A tyrosine on one helix of the target, an NYN domain-containing protein, marks the site of this design. Leucine and phenylalanine side chains lie nearby, with charged loops around them. The binder is a nanobody, numbered sequentially along its chain.

Target sequence: MSNSQNGAAIFKNQRVAILADVQNMFYSAKNIYHDSRLDYDKLLATVLGERQLVRAIAYLVETEEVDQSGFKYLLKTFGWETRTKQLKIRPDGSTKGDWDMGIAIDAISIASKVDVLALVSGDGDFTALVNHLKASGVRVEVYSFERNTAAELINSATEYYPIDETILRRK

Starting nanobody: QVQLVETGGGLVQPGGSLRLSCTASGFTLRGEEVTWYRQAPGKQRELVAVISSSGRFTNYTDSVRGRFTISRDNTKNMVYLQMNSLKPEDTAVYYCNVEGSPSWGQGTQVTVSS

In silico complex, binder last:
């Protein structure tokens, strides 16, 4: 992961909250790298650096077919809080279980307690949230795989930090 | 379908020890997060212990913390559960599973009784 040429954007005294959309990042990594999943210990360390962690929250969507309790236990060991929803399939075949509204509400609630909000997602639907947080005086960093990230989200971020295969689990 | 094979179960007296093994043939555990679960008759399957793909991180349910140790040897394609100070409430069928898999093996029976 490369930082901007203007390294003054990151300071060790910054208070940071990290909000990670696990489903978005899973599908983005799968699309680019095929069957690759993120190493969430390495992700947290990379995003935080030497700064001060206020909260790290991982947002998960689960199915009844796959037991994620082991993964959640490891996330806790790495320093993540977890929030979980069940995936619902509506009568018309559409699904319900994304975290967009929940992430936005949490981000707004946390904003007054941090210098930086780090959003780990490539979803362009967060552009309005990013602009709202910036207007409140918070620096908003976005971390994602650039190829699968909406240009408007990148352009809205205070700083955009592309991630790459170095964050994936090694085989 | 991906399935793992659990071995090492048996009958043991309270206070005794057992080592369970989790292996796969034709499939590598390197890069996989592996979890041991157990299921007693009439109860839901519960998490026992989990190990990260590198082996650097582990976690346990509270009832086994300090008594059970999960470990892995990626060169042998094995994950282990060392169970010490066994209690009757540890009696269950034990299963290992890789993160993300909906498929379960047959498990290995652990019975702790005098």

All structures and effects on binding come from computation, and none is measured. Each mutant is built on and compared with the current lead, initially the starting nanobody. Changes are always in the binder.

## Mutant 1

Glutamine goes in place of Arg30, valine in place of Asn59 and asparagine in place of Gly100. Arg30 rests on target Lys171, Asn59 hydrogen-bonds to target Thr77 and the Tyr73 backbone, and Gly100 grazes target Val66.

The combination is predicted to diminish binding greatly, and no reliable pose emerges. Valine cannot make Asn59's side-chain hydrogen bonds, a plausible but unisolated cause.

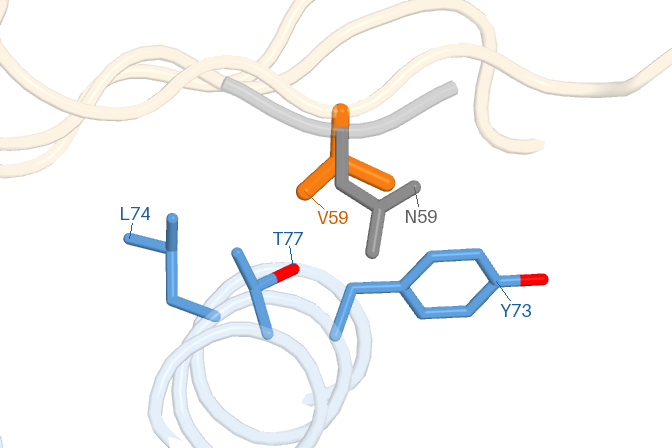
Valine in place of Asn59 near target Tyr73, Leu74 and Thr77, with the old side chain gray, the new one orange and target residues blue. The close-ups each come from a single predicted structure, whose polar contacts are dashed; some don't hold up in repeat predictions, and the text doesn't count them.

## Mutant 2

The change is leucine in place of Ser52, a CDR2 residue lying against target Leu74.

It is predicted to be strongly deleterious, leaving the binder's placement uncertain. There may be room here only for a small side chain.

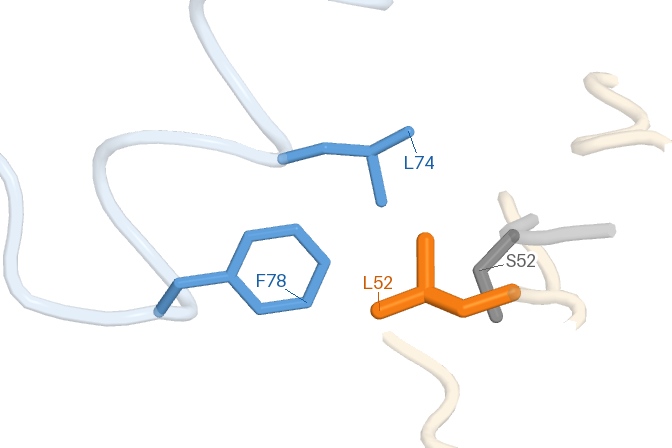
Leucine in place of Ser52, with target Leu74 and Phe78.

## Mutant 3

This mutant has threonine in place of Val50, leucine in place of Ile51 and serine in place of Phe57. Val50 covers target Gly70 and Leu74, Ile51 brushes target Leu74, and Phe57 meets target Asp41, Thr77 and Phe78.

Predicted binding falls steeply, with no dependable pose. Losing nonpolar surface against the helix may be responsible, though the changes cannot be separated.

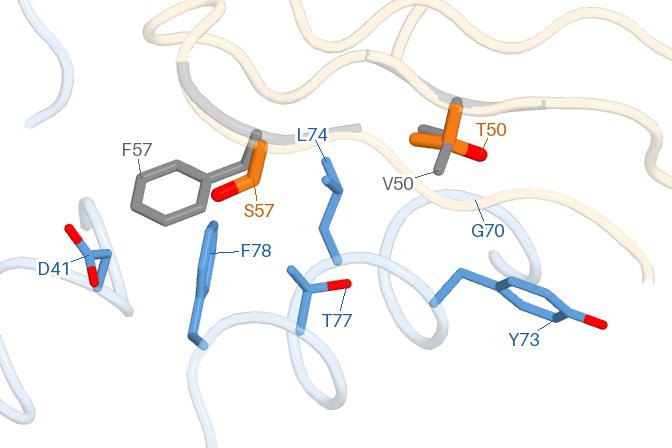
Serine in place of Phe57 and threonine in place of Val50, overlaid on the starting pose near target Gly70, Leu74 and Phe78.

## Mutant 4

Aspartate in place of Glu33 accompanies leucine in place of Ser52 and tyrosine in place of Phe57. Glu33 forms a salt bridge with target Arg169 and, like Ser52, touches target Leu74. Phe57 lies on target Asp41, Thr77 and Phe78.

The set is predicted to be highly deleterious and yields no trustworthy pose. Leu52 does as much alone, so little can be learned about its companions.

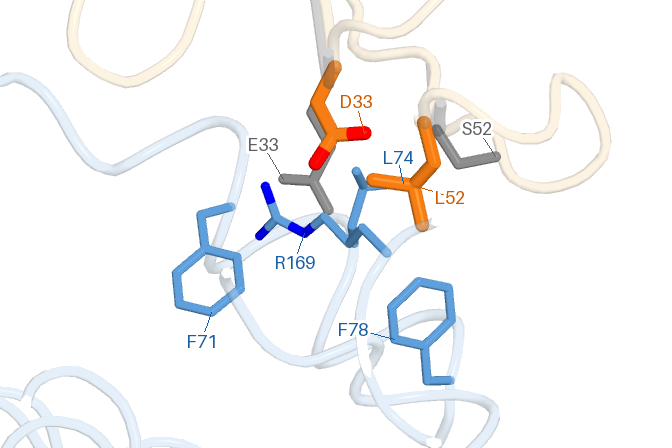
Aspartate in place of Glu33 and leucine in place of Ser52, overlaid on the starting pose near target Leu74 and Arg169.

## Mutant 5

Aspartate goes in place of Ser54, which has no stable contact with the target.

This is predicted to boost binding, and the mutant becomes the current lead. Asp54 sits near the like charge of target Asp39, and binder Glu32 loses its salt bridge to target Arg37, so the contacts do not explain the gain.

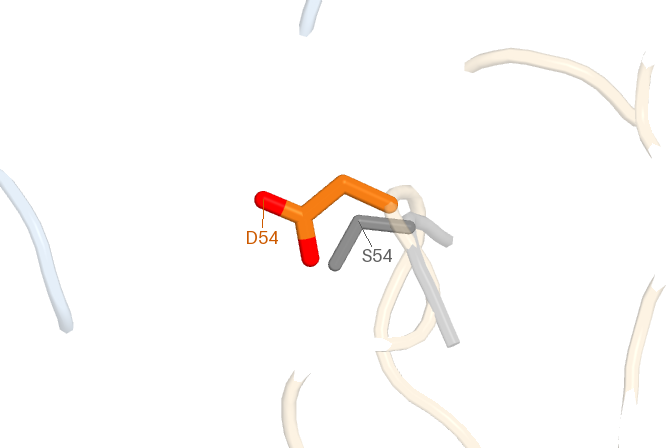
Aspartate in place of Ser54, with no target residue close enough to draw.

## Mutant 6

The changes are leucine in place of Glu33, aspartate in place of Gly55 and phenylalanine in place of Gly100. Glu33 touches target Leu74 and pairs with target Arg169, Gly55 has no steady partner, and Gly100 skims target Arg37 and Val66.

Together they are predicted to be beneficial, and all carry forward into the current lead. Leu33 gives up the salt bridge and nestles against target Gly70, Phe71 and Leu74, a patch that may suit it better than a charge. Phe100 reaches target Phe26, Arg37, Val66 and Gln68, while Asp55 stays free. This mutant alone cannot apportion the credit.

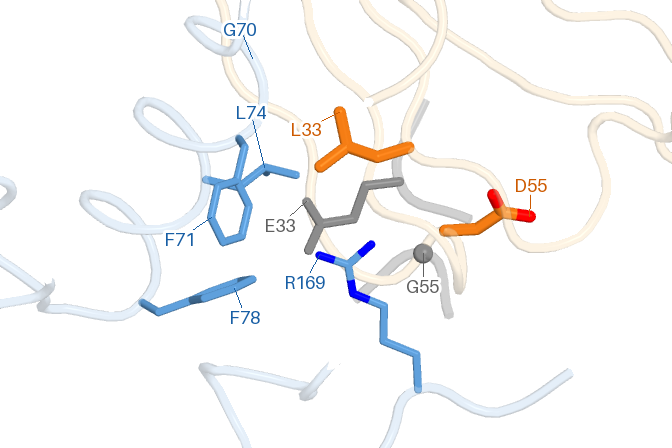
Leucine in place of Glu33 and aspartate in place of Gly55, with target Gly70, Phe71, Leu74 and Arg169.

## Mutant 7

Tyrosine goes in place of Phe57, whose ring lies against target Asp41 and Phe78.

The added hydroxyl is predicted to diminish binding sharply. Tyr57 keeps both contacts and even hydrogen-bonds to target Asp41. The contacts offer no clear cause, although confining a polar group could cost more than that bond returns.

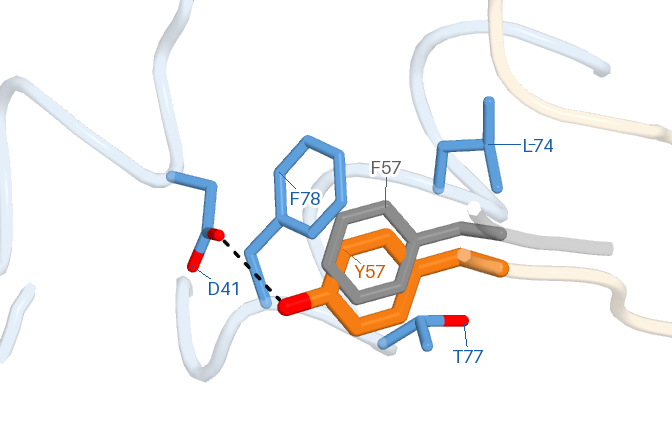
Tyrosine in place of Phe57, with target Asp41 and Phe78.

## Mutant 8

This mutant carries glycine in place of Ser53, asparagine in place of Arg56 and leucine in place of Phe100. Ser53 grazes target Arg169, Arg56 forms salt bridges with target Asp39 and Asp41, and Phe100 covers target Phe26, Arg37, Val66 and Gln68.

A large loss of binding is predicted, without a credible pose. Removing the positive charge beside the target's aspartates is one possible cause.

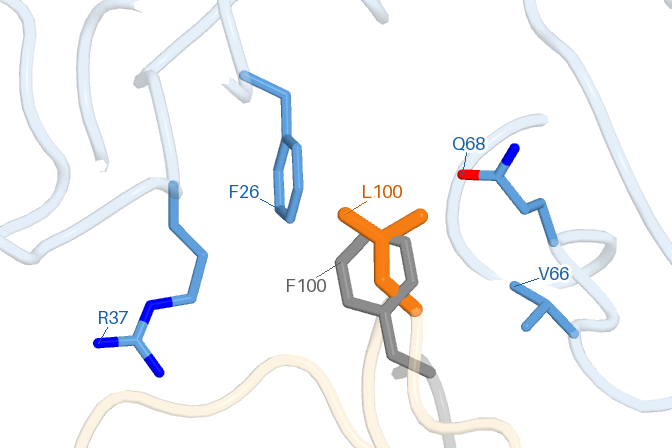
Leucine in place of Phe100, with target Phe26, Arg37, Val66 and Gln68.

## Mutant 9

Glycine returns in place of Phe100, removing the CDR3 ring from target Phe26, Arg37, Val66 and Gln68.

The reversion is predicted to be neutral, and the current lead stands. Gly100 only brushes target Val66, while binder Tyr37 gains a hydrogen bond to target Ser69. The ring appears dispensable despite its broad contact.

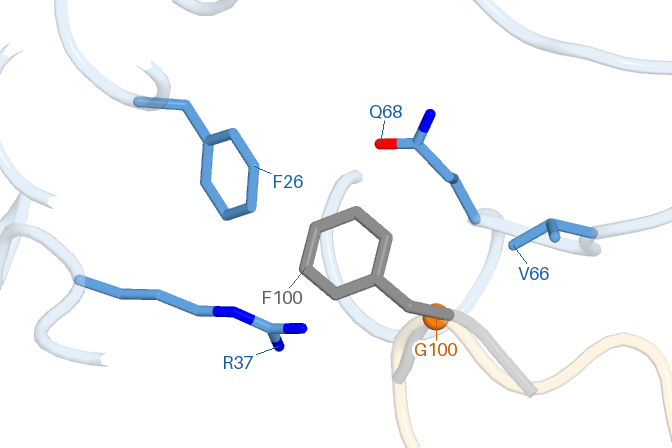
Glycine in place of Phe100, with target Phe26, Arg37, Val66 and Gln68.

## Mutant 10

Phenylalanine goes in place of Ile51, which makes only glancing contact with target Leu74.

The change is predicted to be deleterious. Phe51 finds no steady partner, binder Val50 leaves target Leu74, and binder Asn59 loses its bond to the target Tyr73 backbone. Although other contacts form, the larger residue may distort CDR2.

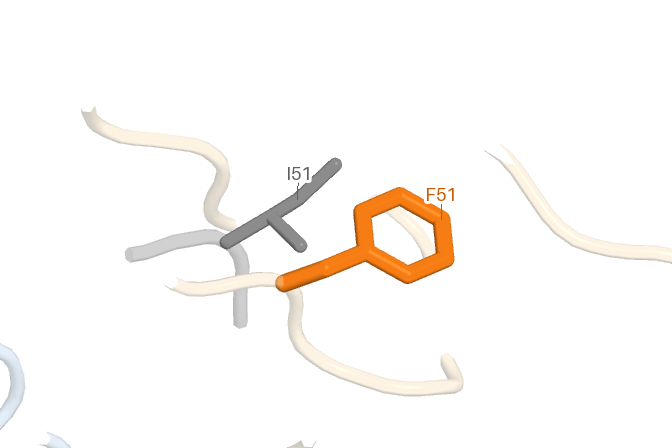
Phenylalanine in place of Ile51, with no target residue near enough to show.

## Mutant 11

Asparagine in place of Leu33 comes with glycine in place of both Asp55 and Phe100. Leu33 contacts target Gly70, Phe71 and Leu74, Asp55 has no stable partner, and Phe100 spans target Phe26, Arg37, Val66 and Gln68.

Predicted binding is about unchanged, so the current lead stays. Asn33 retains only target Leu74, and Gly100 skims target Val66. This sequence differs from mutant 5 only at position 33, which suggests that mutant 6 gains more from shedding glutamate than from adding nonpolar contacts.

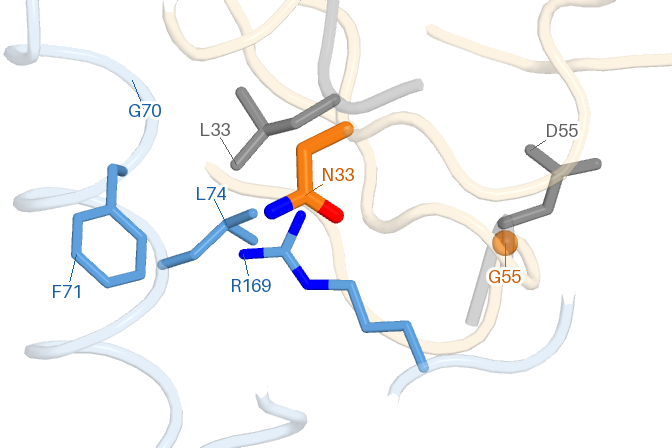
Asparagine in place of Leu33 and glycine in place of Asp55, with target Gly70, Phe71 and Leu74.

## Mutant 12

Isoleucine goes in place of both Thr35 and Ser53, and glutamate in place of Asp54. Thr35 sits on target Gly70, Ser53 brushes target Arg169, and Asp54 lies near target Asp39.

These changes are predicted to diminish binding severely, and the pose is unresolved. Each adds bulk, so crowding is plausible, but its source is unknown.

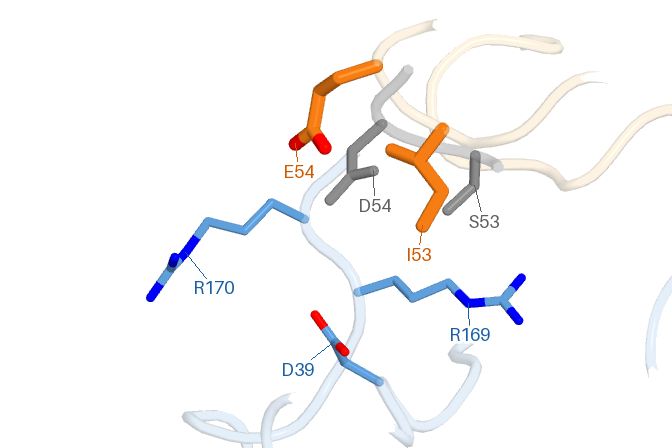
Glutamate in place of Asp54 and isoleucine in place of Ser53, with target Asp39, Arg169 and Arg170.

## Mutant 13

The change is asparagine in place of Val50, which rests on target Gly70 and Leu74.

It is predicted to be very deleterious, with no reliable placement. An amide probably finds little to hydrogen-bond with on this nonpolar face, a reading that also fits the polar threonine in mutant 3.

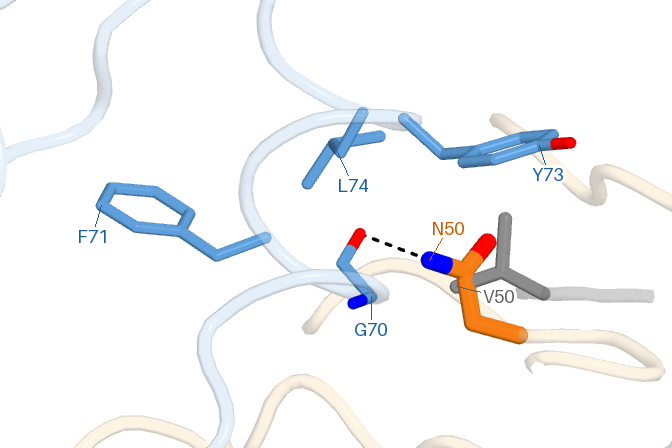
Asparagine in place of Val50, with target Gly70 and Leu74.

## Mutant 14

Glycine goes in place of Arg30, a CDR1 residue with no lasting target contact in the current lead.

The effect is predicted to be neutral, and the change is not kept. Gly30 also makes no steady contact, so the position seems peripheral.

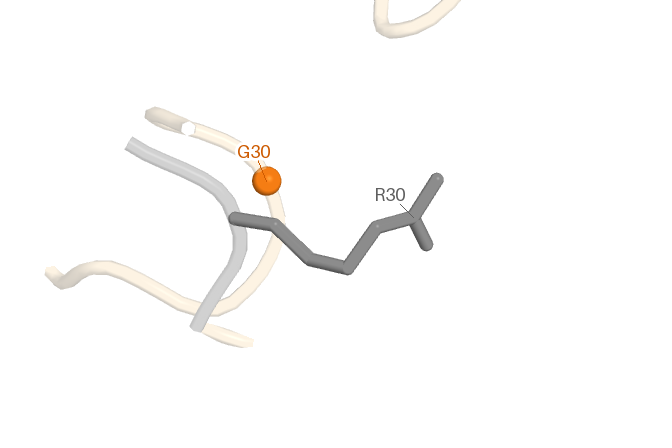
Glycine in place of Arg30, with no target residue within drawing range.

## Mutant 15

Leucine goes in place of Phe57, the ring against target Asp41 and Phe78.

This is predicted to diminish binding greatly. Leu57 keeps target Phe78 but loses Asp41, and binder Ser52 slips off target Leu74 as contacts rearrange. Taken with the tyrosine result, this suggests a need for phenylalanine's particular shape and nonpolar edge.

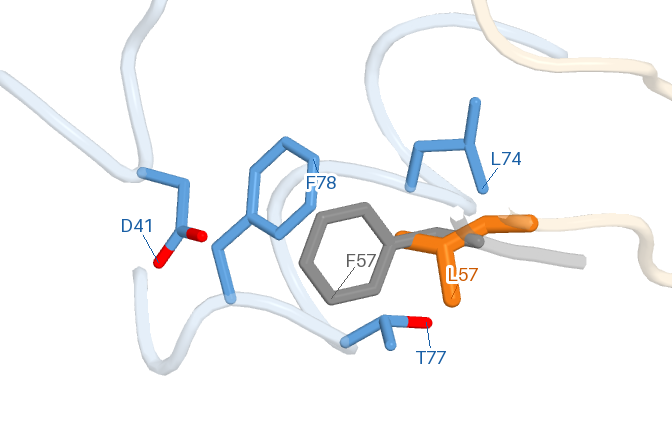
Leucine in place of Phe57, with target Asp41, Leu74 and Phe78.

## Mutant 16

This mutant has glycine in place of Arg56, aspartate in place of Glu99 and glutamate in place of Ser101. Arg56 pairs with target Asp39 and Asp41, Glu99 pairs with target Arg37 and Arg169, and Ser101 grazes target Glu65 and Val66.

The combination is predicted to be deleterious. Gly56 has no steady contact, and Asp99 keeps the target Arg169 salt bridge but holds target Arg37 only by a backbone hydrogen bond. Glu101 stays marginal. Lost charge pairing may explain the decline, though no change is isolated.

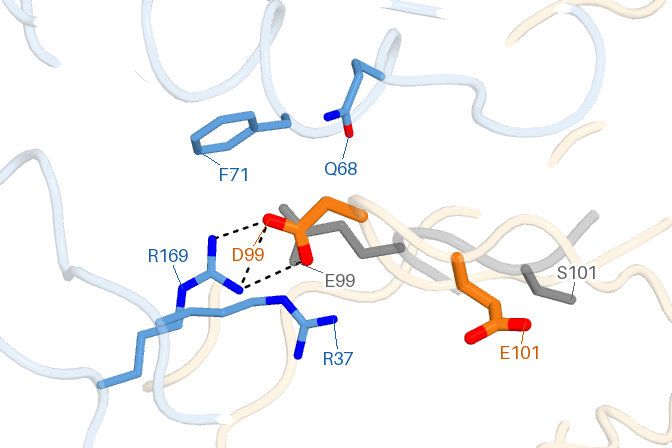
Aspartate in place of Glu99 and glutamate in place of Ser101, with target Arg37, Phe71 and Arg169.

## Mutant 17

Threonine goes in place of Phe100, which contacts target Phe26, Arg37, Val66 and Gln68.

The change is predicted to leave binding much the same and is not adopted. Thr100 just reaches target Arg37, and binder Tyr37 again hydrogen-bonds to target Ser69. As with glycine, the ring appears unnecessary.

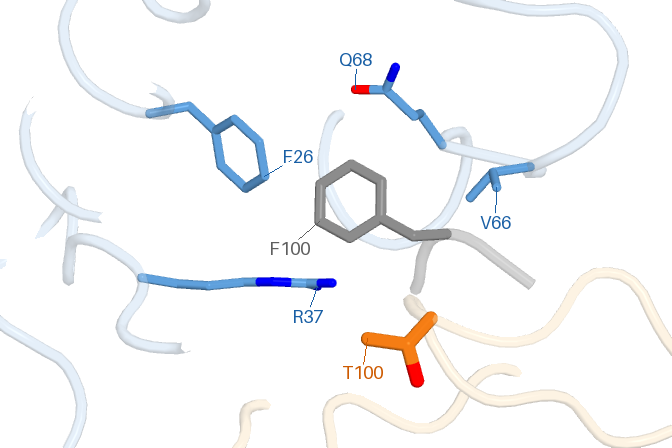
Threonine in place of Phe100, with target Phe26, Arg37, Val66 and Gln68.

## What the target wants

The best design is mutant 6, carrying Leu33, Asp54, Asp55 and Phe100. Its interface is confidently modelled, and it is predicted to bind better than the starting nanobody.

Final nanobody: QVQLVETGGGLVQPGGSLRLSCTASGFTLRGELVTWYRQAPGKQRELVAVISSDDRFTNYTDSVRGRFTISRDNTKNMVYLQMNSLKPEDTAVYYCNVEFSPSWGQGTQVTVSS

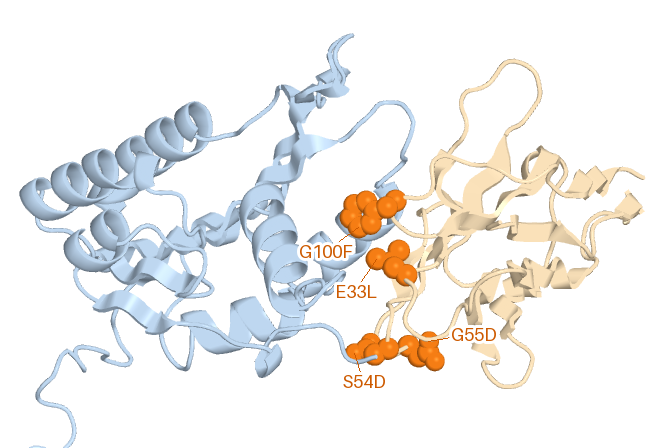
The final complex, with the target pale blue, the binder pale orange and side chains that differ from the start as orange spheres.

The predictions favor a close CDR2 fit along the target helix from Gly70 to Phe78: nonpolar Val50, small Ser52 and phenylalanine at binder position 57. They also favor an uncharged residue at binder position 33 and, for unclear reasons, aspartate at 54. Binder positions 30 and 100, and probably 55, are tolerant.

The evidence for the polar contacts is weaker because it comes from combined changes. It supports keeping binder Asn59 against target Tyr73 and Thr77, binder Arg56 against target Asp39 and Asp41, and binder Glu99 against target Arg37 and Arg169.

The predictions argue against extra bulk at binder positions 51 and 52, a polar side chain at 50, and even conservative replacements of Phe57.